# Fitting a minibinder to Serratia LprI

The surface this binder covers is mostly helical, mixing hydrophobic, polar and charged side chains, with a loop alongside. It belongs to the target, a lysozyme inhibitor LprI N-terminal domain-containing protein from Serratia, and the sequence shown may be one domain of that protein.

Target sequence: MLQNVRYGDEDVRKVSLTFILLGTVLLSGCTYDVTGKGWDLHRFECPNITENVKRDTVGKSDFINNLQQMASLASLFNDIGEKKLKTAQAKADQAYIEEVHACTLTTRENAIKFSEQQFQQLKSVPMSEQEKAALIDTYADWVTFMQKISVNNDAAQELNNFKAAANKYLLM

Starting minibinder, 68 residues: MSRYARRFVDGYEDDLQKIVEQIEEIIEESGDDPEETREQLEELKASAPSDEAKSLVSSAIQIFEAAQ

Folding the sequences together gives this model.
């Protein structure tokens, strides 16, 4: 919906193009049970994994703790989503499959956007060239993990790369 | 078993790794019963050893609720 349509006038701000239609469906409550099993297809309320991390200006240790918590929560959401997707795939519930994927994408994008602010603040503090490189490597590895994790890819190597870089950075 | 059990940064990471493992175990064992899962996660939060661990459990509860 945010293709080449008019700026500011279209009924979509800067959200993903399907979000206006999905947003309307979200508000209507998609409690649909195709099989009558008592499973309620609850519209995903996309979690905000940044809500409980430290939100102020952070130092090195708090920044890494924030990144670690968000990585753990992203992994948790993928595990839950993977189980839900297997059930939805067995029922051929394509709308729910798409909702889970859209929600995981939104969750990751919001986390990266939040973390970029703290990263830029930290990078602006005077430090050695070696420490600055370690900070940049750590954040880049974390972003790579957050971009690659999905219900079909746990991104285990990327998570290990982030943890190794974080350990190095924290020792400096 | 679980991706959540991956090692974090030394020293501090041990408590968080244990909490992640416990969260996953609770969800795996009782995730089909949302009321029981909530109760167990709230109990885990209350017993968690640090504010960071409590915050992690709180976020896990929010994620579990969002997926219901």
């Amino acid at each position: 919906m945010l293709q080449n349509v008019r700026y500011g006038d279209e009924d979509v701000r800067k959200v993903s193009l399907t979000f206006i239609l999905l947003g309307t469906v979200l508000l209507s409550g998609c409690t649909y049970d195709v099989t009558g099993k008592g499973w309620d297809l609850h519209r995903f309320e996309c979690p905000n994994i940044t809500e409980n991390v430290k939100r102020d200006t952070v130092g090195k240790s708090d920044f890494i703790n924030n990144l670690q918590q968000m990585a753990s929560l992203a992994s948790l959401f993928n595990d839950i989503g993977e189980k839900k997707l297997k059930t939805a795939q067995a029922k051929a519930d394509q709308a729910y499959i798409e909702e889970v994927h859209a929600c995981t994408l939104t969750t990751r994008e919001n986390a990266i956007k939040f973390s970029e602010q703290q990263f830029q603040q930290l990078k602006s503090v005077p430090m050695s060239e070696q420490e600055k490189a370690a900070l940049i490597d750590t954040y880049a590895d974390w972003v790579t993990f957050m971009q690659k994790i999905s219900v079909n890819n746990d991104a285990a190597q990327e998570l290990n790369n982030f943890k190794a870089a974080a350990n190095k950075y924290l020792l400096m | 078993m679980s991706r959540y059990a991956r090692r974090f940064v030394d020293g501090y990471e041990d408590d968080l790794q244990k909490i992640v493992e416990q969260i996953e175990e609770i969800i795996e064992e009782s995730g089909d019963d949302p009321e029981e899962t909530r109760e167990q996660l709230e109990e885990l939060k209350a017993s968690a050893p640090s504010d960071e661990a409590k915050s992690l459990v709180s976020s896990a509860i929010q994620i579990f609720e969002a997926a219901q």

All structures and binding effects here are model predictions, not experimental results.

Each mutant is made from the template, meaning the best design so far, and is compared with it. The first template is the starting design, which the model cannot place reliably on the target.

## The binder's two ends

Does Y12→V + I63→M + A66→V make the binder stick better to the target? No, it makes predicted binding worse. One mutation lies in a loop and two lie in helix 4. Neither design has a dependable placement, so contacts cannot explain the loss, and the template stays.

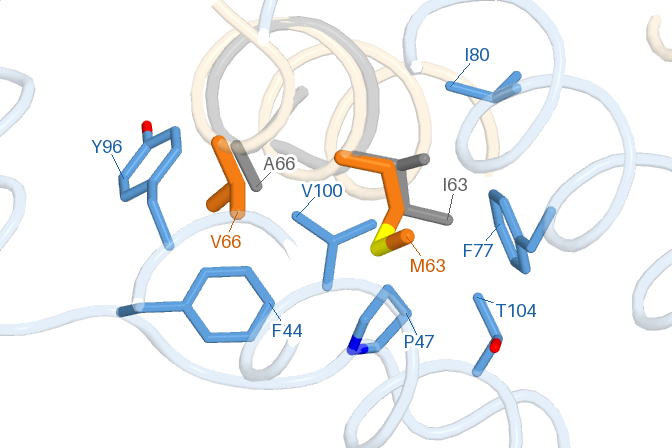
I63→M + A66→V near target F44, P47 and F77, with the old binder laid onto the new pose, old side chains gray, new ones orange and target residues blue. Throughout, dashed lines are the polar contacts of just the one model drawn; the discussion ignores those that don't recur across predictions.

How would you describe the impact of S2→Y on binding? Negligible, the model predicts. A small polar residue near the N-terminus becomes aromatic, but the binder's position remains uncertain. The mutation is not kept.

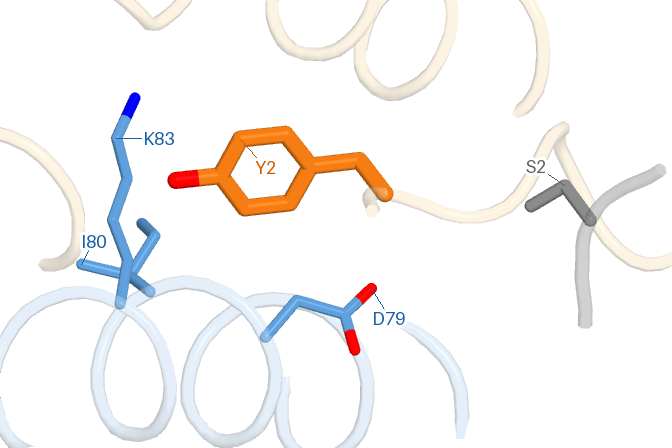
S2→Y with target D79, I80 and K83, the old binder laid onto the new pose.

Is the Y4→F mutant a better binder than the template? No, they are predicted to be on par. This helix 1 ring loses its hydroxyl, and there is still no trustworthy interface to inspect. Y4 stays.

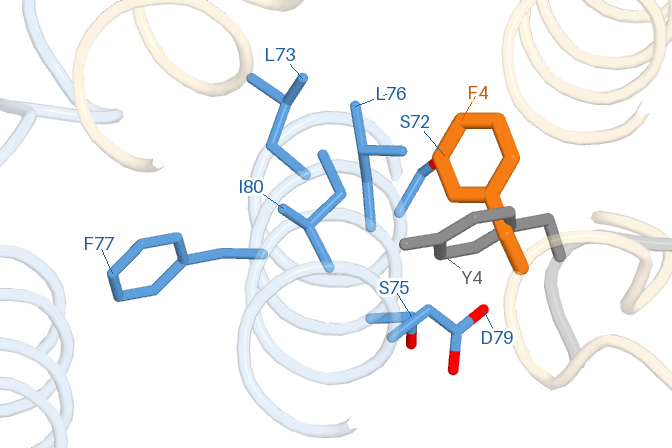
Y4→F with target residues including L73, L76, F77 and I80.

How does A67→F stack up against the template? Far ahead of it in predicted binding. The binder now takes a defined position, with the new ring on helix 4 nestled among target F44, F77, I80, G81, K84 and V100, and a backbone hydrogen bond to target Y96. Phenylalanine probably anchors the binder by filling a largely hydrophobic pocket for which alanine is too small. This mutant becomes the template.

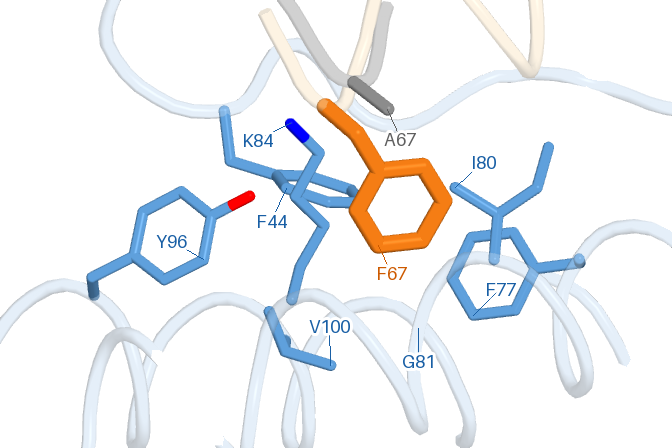
A67→F among target F44, F77, I80, G81, K84, Y96 and V100.

## The contact faces of binder helices 2 and 4

Does E24→K + E52→A + S59→G help the binder hold the target? Yes, it improves predicted binding. On helix 2, E24 has no lasting partner, whereas K24 forms a salt bridge with target D79. On helix 4, A52 gives up hydrogen bonds to target N65 and Q69, while G59 loses one to target N52 and most of its contact with target L73.

The binder also shifts: its M1 meets target L171, its Q62 hydrogen-bonds to target N52, and its F8 and V9 leave target Q68. Placing a positive charge beside an aspartate is a plausible benefit, but no mutation is tested alone. All three carry forward.

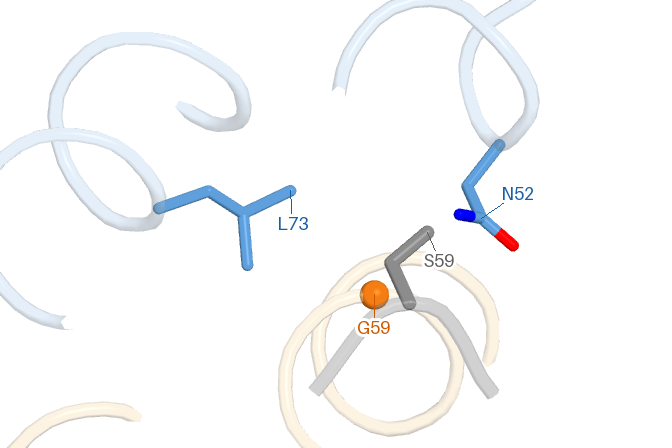
S59→G beside target N52 and L73.

What impact does I63→D have on binding? A strongly negative one, by prediction. I63 on helix 4 rests against target P47, L73 and F77, and with aspartate there the model can no longer place the binder reliably. The likely reason is the cost of burying a charge against nonpolar side chains. The template keeps I63.

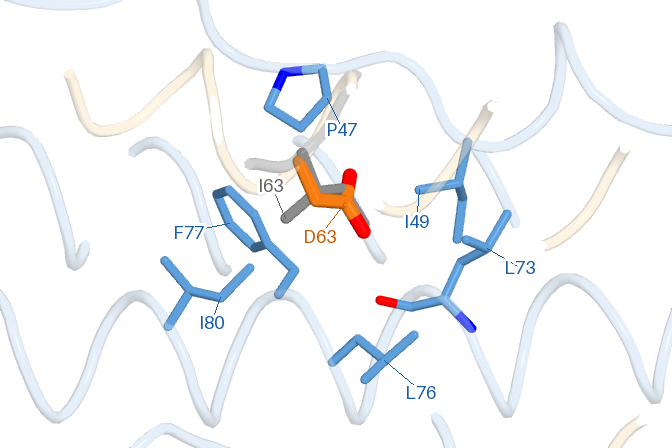
I63→D with target P47, I49, L73, L76, F77 and I80.

Does Q62→A give a better binder than the template? No, it is predicted to be a poorer one. Q62 on helix 4 hydrogen-bonds to N52 in the target's loop, while alanine only grazes target P47. New contacts from binder A5 and V9 to target L171 and N167, respectively, apparently do not repay the lost bond. Q62 stays.

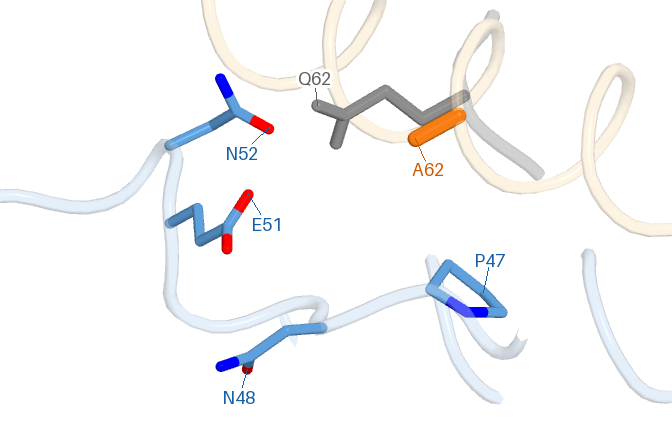
Q62→A beside target P47, N48, E51 and N52.

Where does Q17→W stand against the template? Ahead of it in modelled binding. Glutamine on helix 2 hardly reaches target K163, but tryptophan lies against target Q68, S72, L159 and K163. Binder V20 also meets target S72 and binder K24 hydrogen-bonds to target S75, although binder Y12 loses its packing against target N65. The gain probably comes from engaging a nearly idle position, and W17 joins the template.

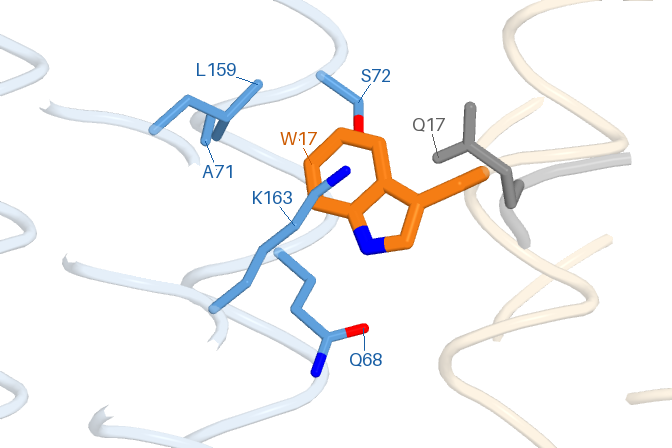
Q17→W with target Q68, A71, S72, L159 and K163.

## The target's F44 pocket and Q68 helix

Does R6→M + L56→A + F67→W tighten binding? No, it makes predicted binding much worse. M6 on helix 1 loses arginine's hydrogen bond to target N167. On helix 4, A56 retains little of leucine's contact with target Q69 and L73. W67 still occupies the pocket and reaches target P47 and C103 as well, so a ring that touches more does not guarantee a better design. The blame cannot be divided, and all three mutations are dropped.

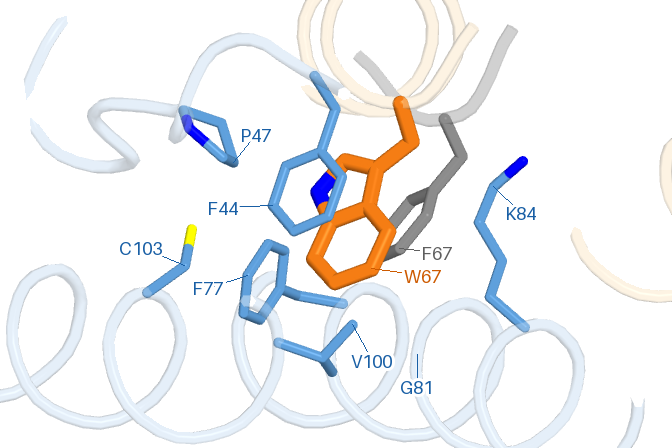
F67→W among target F44, P47, F77, G81, K84, V100 and C103.

How would you describe the effect of W17→V + Q62→R + F67→Y? Strongly negative, according to the model. V17 surrenders tryptophan's broad contact and only brushes target K163. R62 keeps the hydrogen bond to target N52 and forms a salt bridge with target E51, where glutamine makes a hydrogen bond. Y67 keeps the same pocket neighbours but brings a hydroxyl among them. Lost packing and a poorly accommodated polar group could both contribute. The template is unchanged.

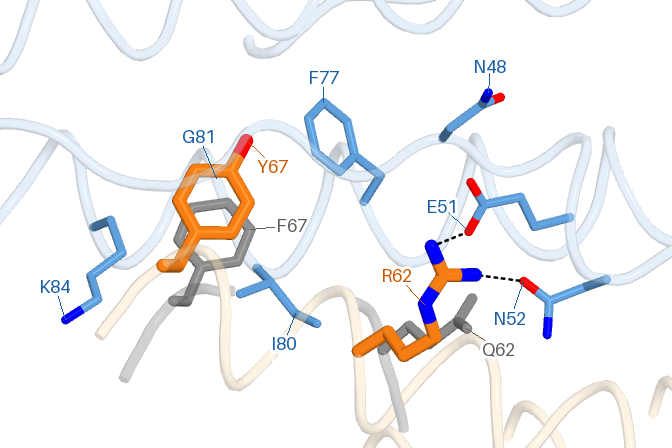
F67→Y + Q62→R with target residues including E51, N52, F77 and K84.

Is V9→F + Y12→W + Q62→P an improvement on the template? No, it is expected to bind less well. F9 loses valine's faint contact with target L170 and L171, while loop residue 12 goes from skimming target N65 to lying against target I64, Q68, A166 and L170. P62 removes the hydrogen bonds to target E51 and N52 and may also distort helix 4. That would fit the Q62→A result, though proline is not tested alone. None of these mutations is kept.

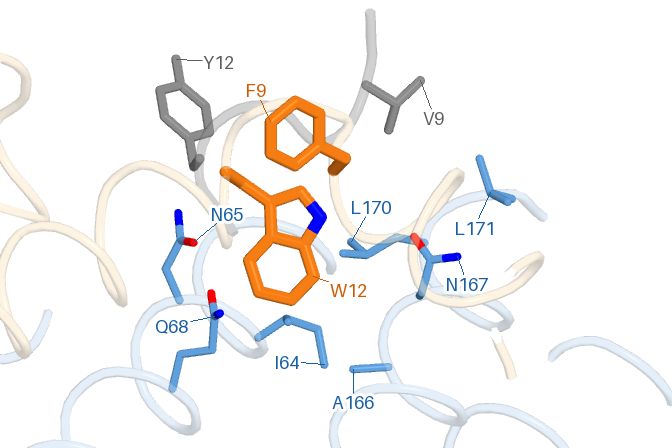
Y12→W + V9→F with target residues including I64, Q68, A166 and L170.

How does E13→D + L56→K + F67→Y compare with the template? Far behind it in computed binding. In the template, loop residue E13 lightly touches target Q68, L56 leans on target Q69 and L73, and F67 fills the pocket. The mutant has no reliable placement, so there are no new contacts to read. A charge near target L73 and a hydroxyl in the pocket are both suspects. The template stays.

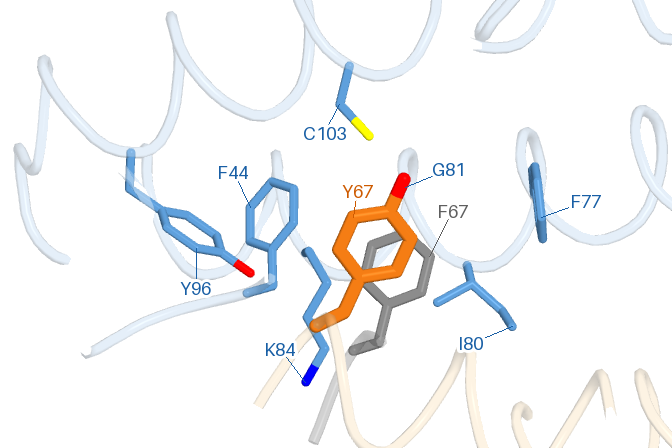
F67→Y with target F44, F77, I80, G81, K84, Y96 and C103.

Does E13→Q + I27→R + A66→L make the binder stick better? No, predicted binding is much worse. Q13 gains a hydrogen bond to target Q68, and L66 adds target F44 to alanine's contact with target P47. On helix 2, I27 sits against target L76 and I80. Arginine gives up the first of these and pairs with target D79, but also approaches the like charge of target K83.

Elsewhere, hydrogen bonds to target S75 and E51 disappear, and binder I63 leaves target P47. Repulsion and crowding may together outweigh the gains. The mutant is set aside.

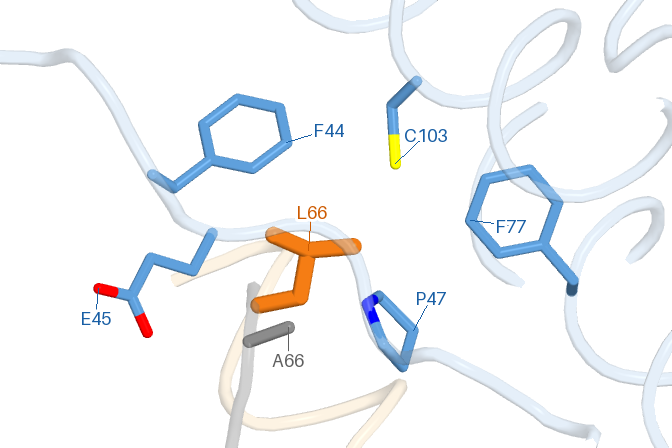
A66→L with target F44, E45, P47, F77 and C103.

What is the impact of L16→F + L56→F + A60→I? Negative, the model predicts. F16 on helix 2 extends leucine's contact with target Q68 to target N65 and Q69. On helix 4, F56 keeps the same partners, and I60 firms up a faint contact with target L76. Meanwhile binder W17 rearranges its contacts and binder K24 loses its hydrogen bond to target S75. Three larger side chains may disturb the fit, but the contacts give no clear cause. None carries forward.

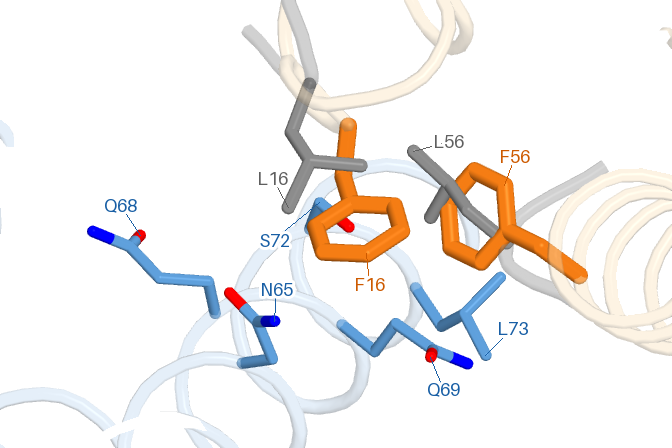
L16→F + L56→F beside target N65, Q68, Q69, S72 and L73.

## The middle of the interface and its rim

Is the V20→L + S55→A + I63→V mutant a better binder than the template? Yes, it is predicted to be the better binder. L20 on helix 2 meets target S72 as valine does. A55 on helix 4 stays against target N52 but loses serine's hydrogen bond to that residue's backbone. V63 keeps target P47, L73 and F77 and adds target L76, while binder L16 gains target N65. These modest size changes may let the helices seat more snugly, though the credit cannot be assigned to any one. All three enter the template.

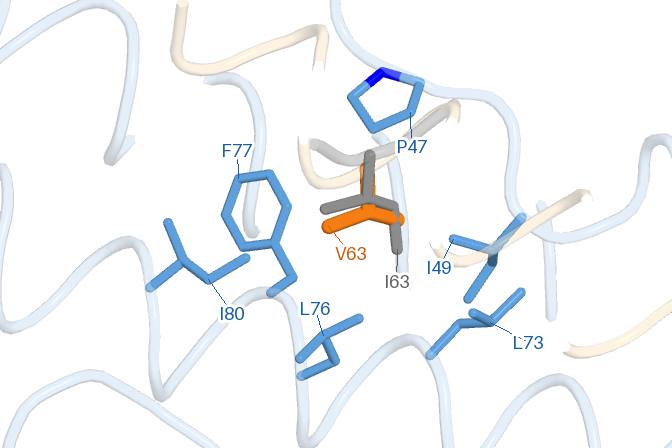
I63→V with target P47, I49, L73, L76, F77 and I80.

How does Y12→A + W17→D + A52→S stack up against the template? Roughly level in predicted binding. A12 loses only glancing contacts, and both S52 and binder L16 ease away from target N65. D17 exchanges tryptophan's contacts with target Q68, S72, L159, F162 and K163 for a salt bridge to that lysine. Charge pairing may therefore substitute for broad packing here, although the accompanying mutations leave this uncertain. The template is retained.

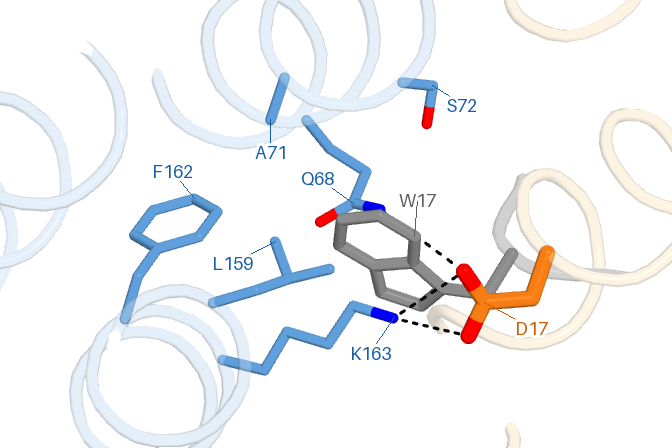
W17→D with target Q68, A71, S72, L159, F162 and K163.

Does V9→A strengthen binding? No, predicted binding stays roughly where it was. V9 on helix 1 only skims target L170 and L171, so there is probably little to lose when alanine falls out of contact. Binder K24 gains some packing against target D79, to no evident effect. V9 stays.

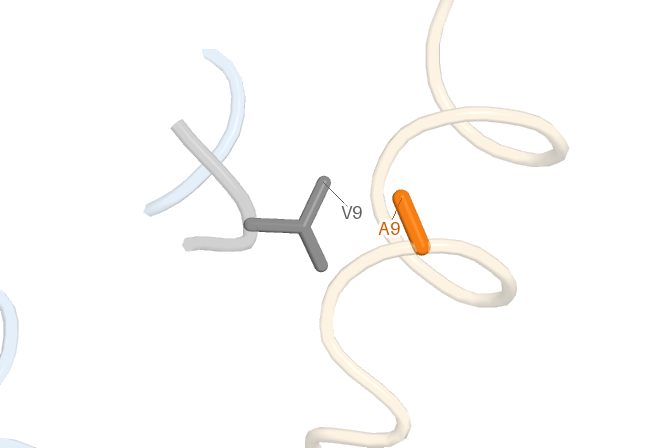
V9→A with the old binder laid onto the new pose and no target residue close enough to draw.

How would you describe the impact of F64→Y? Negligible, by prediction. Either ring on helix 4 makes only marginal contact with target I80, which may explain why the hydroxyl is tolerated. Binder F67 loses its contact with target F44 without an apparent penalty. The mutation is not kept.

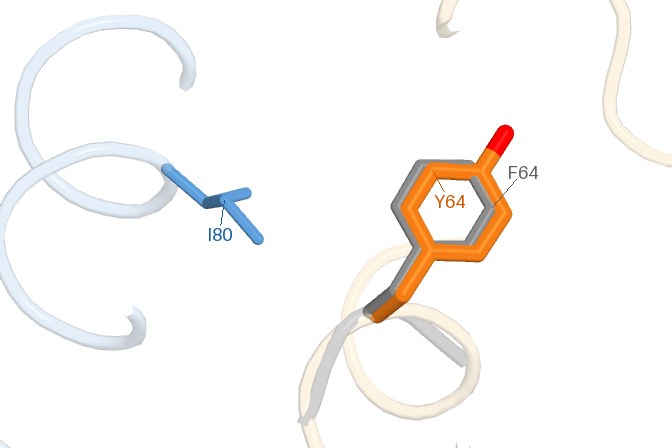
F64→Y beside target I80.

## The whole interface

The best design is the V20→L + S55→A + I63→V mutant, which also inherits Q17→W + E24→K + E52→A + S59→G + A67→F. Its modelled interface is confident, and it is predicted to bind far better than the starting design.

Final sequence: MSRYARRFVDGYEDDLWKILEQIKEIIEESGDDPEETREQLEELKASAPSDAAKALVSGAIQVFEAFQ

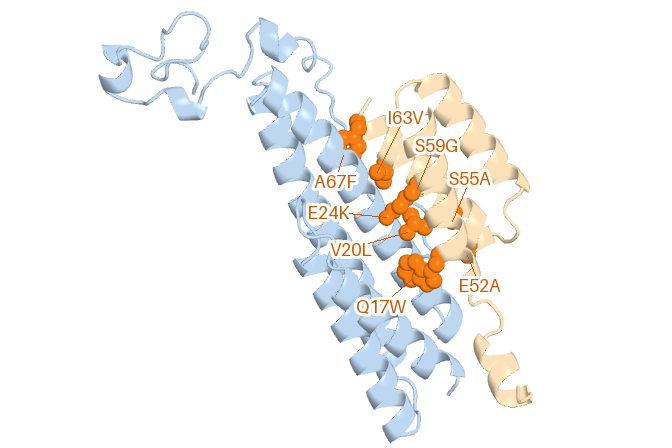
The whole final complex, with the target pale blue, the binder pale orange and side chains that differ from the start as orange spheres.

Above all, the predictions favor phenylalanine at binder position 67, in the pocket lined by target F44, F77, I80 and V100. They also favor a branched hydrophobic residue at 63, against target P47, L73 and F77, and glutamine at 62 to hydrogen-bond with target N52. Binder L56 extends this helix 4 face over target Q69, S72 and L73.

On binder helix 2, the predictions favor a residue at 17 that engages the patch around target K163: tryptophan has the direct evidence, and aspartate may be an alternative. In the best design, binder L16, L20, I23 and I27 provide aliphatic contacts along the target from N65 to I80, and binder K24 supplies a positive charge for target D79.

The clearest things to avoid are aspartate at binder position 63 and the loss of hydrogen bonding at 62. Tyrosine or tryptophan at 67, replacements for L56, arginine at 27 and larger residues at 66 also deserve caution, though they appear only in combinations predicted to bind worse. Conservative changes at the peripheral binder positions 9 and 64 are expected to matter little.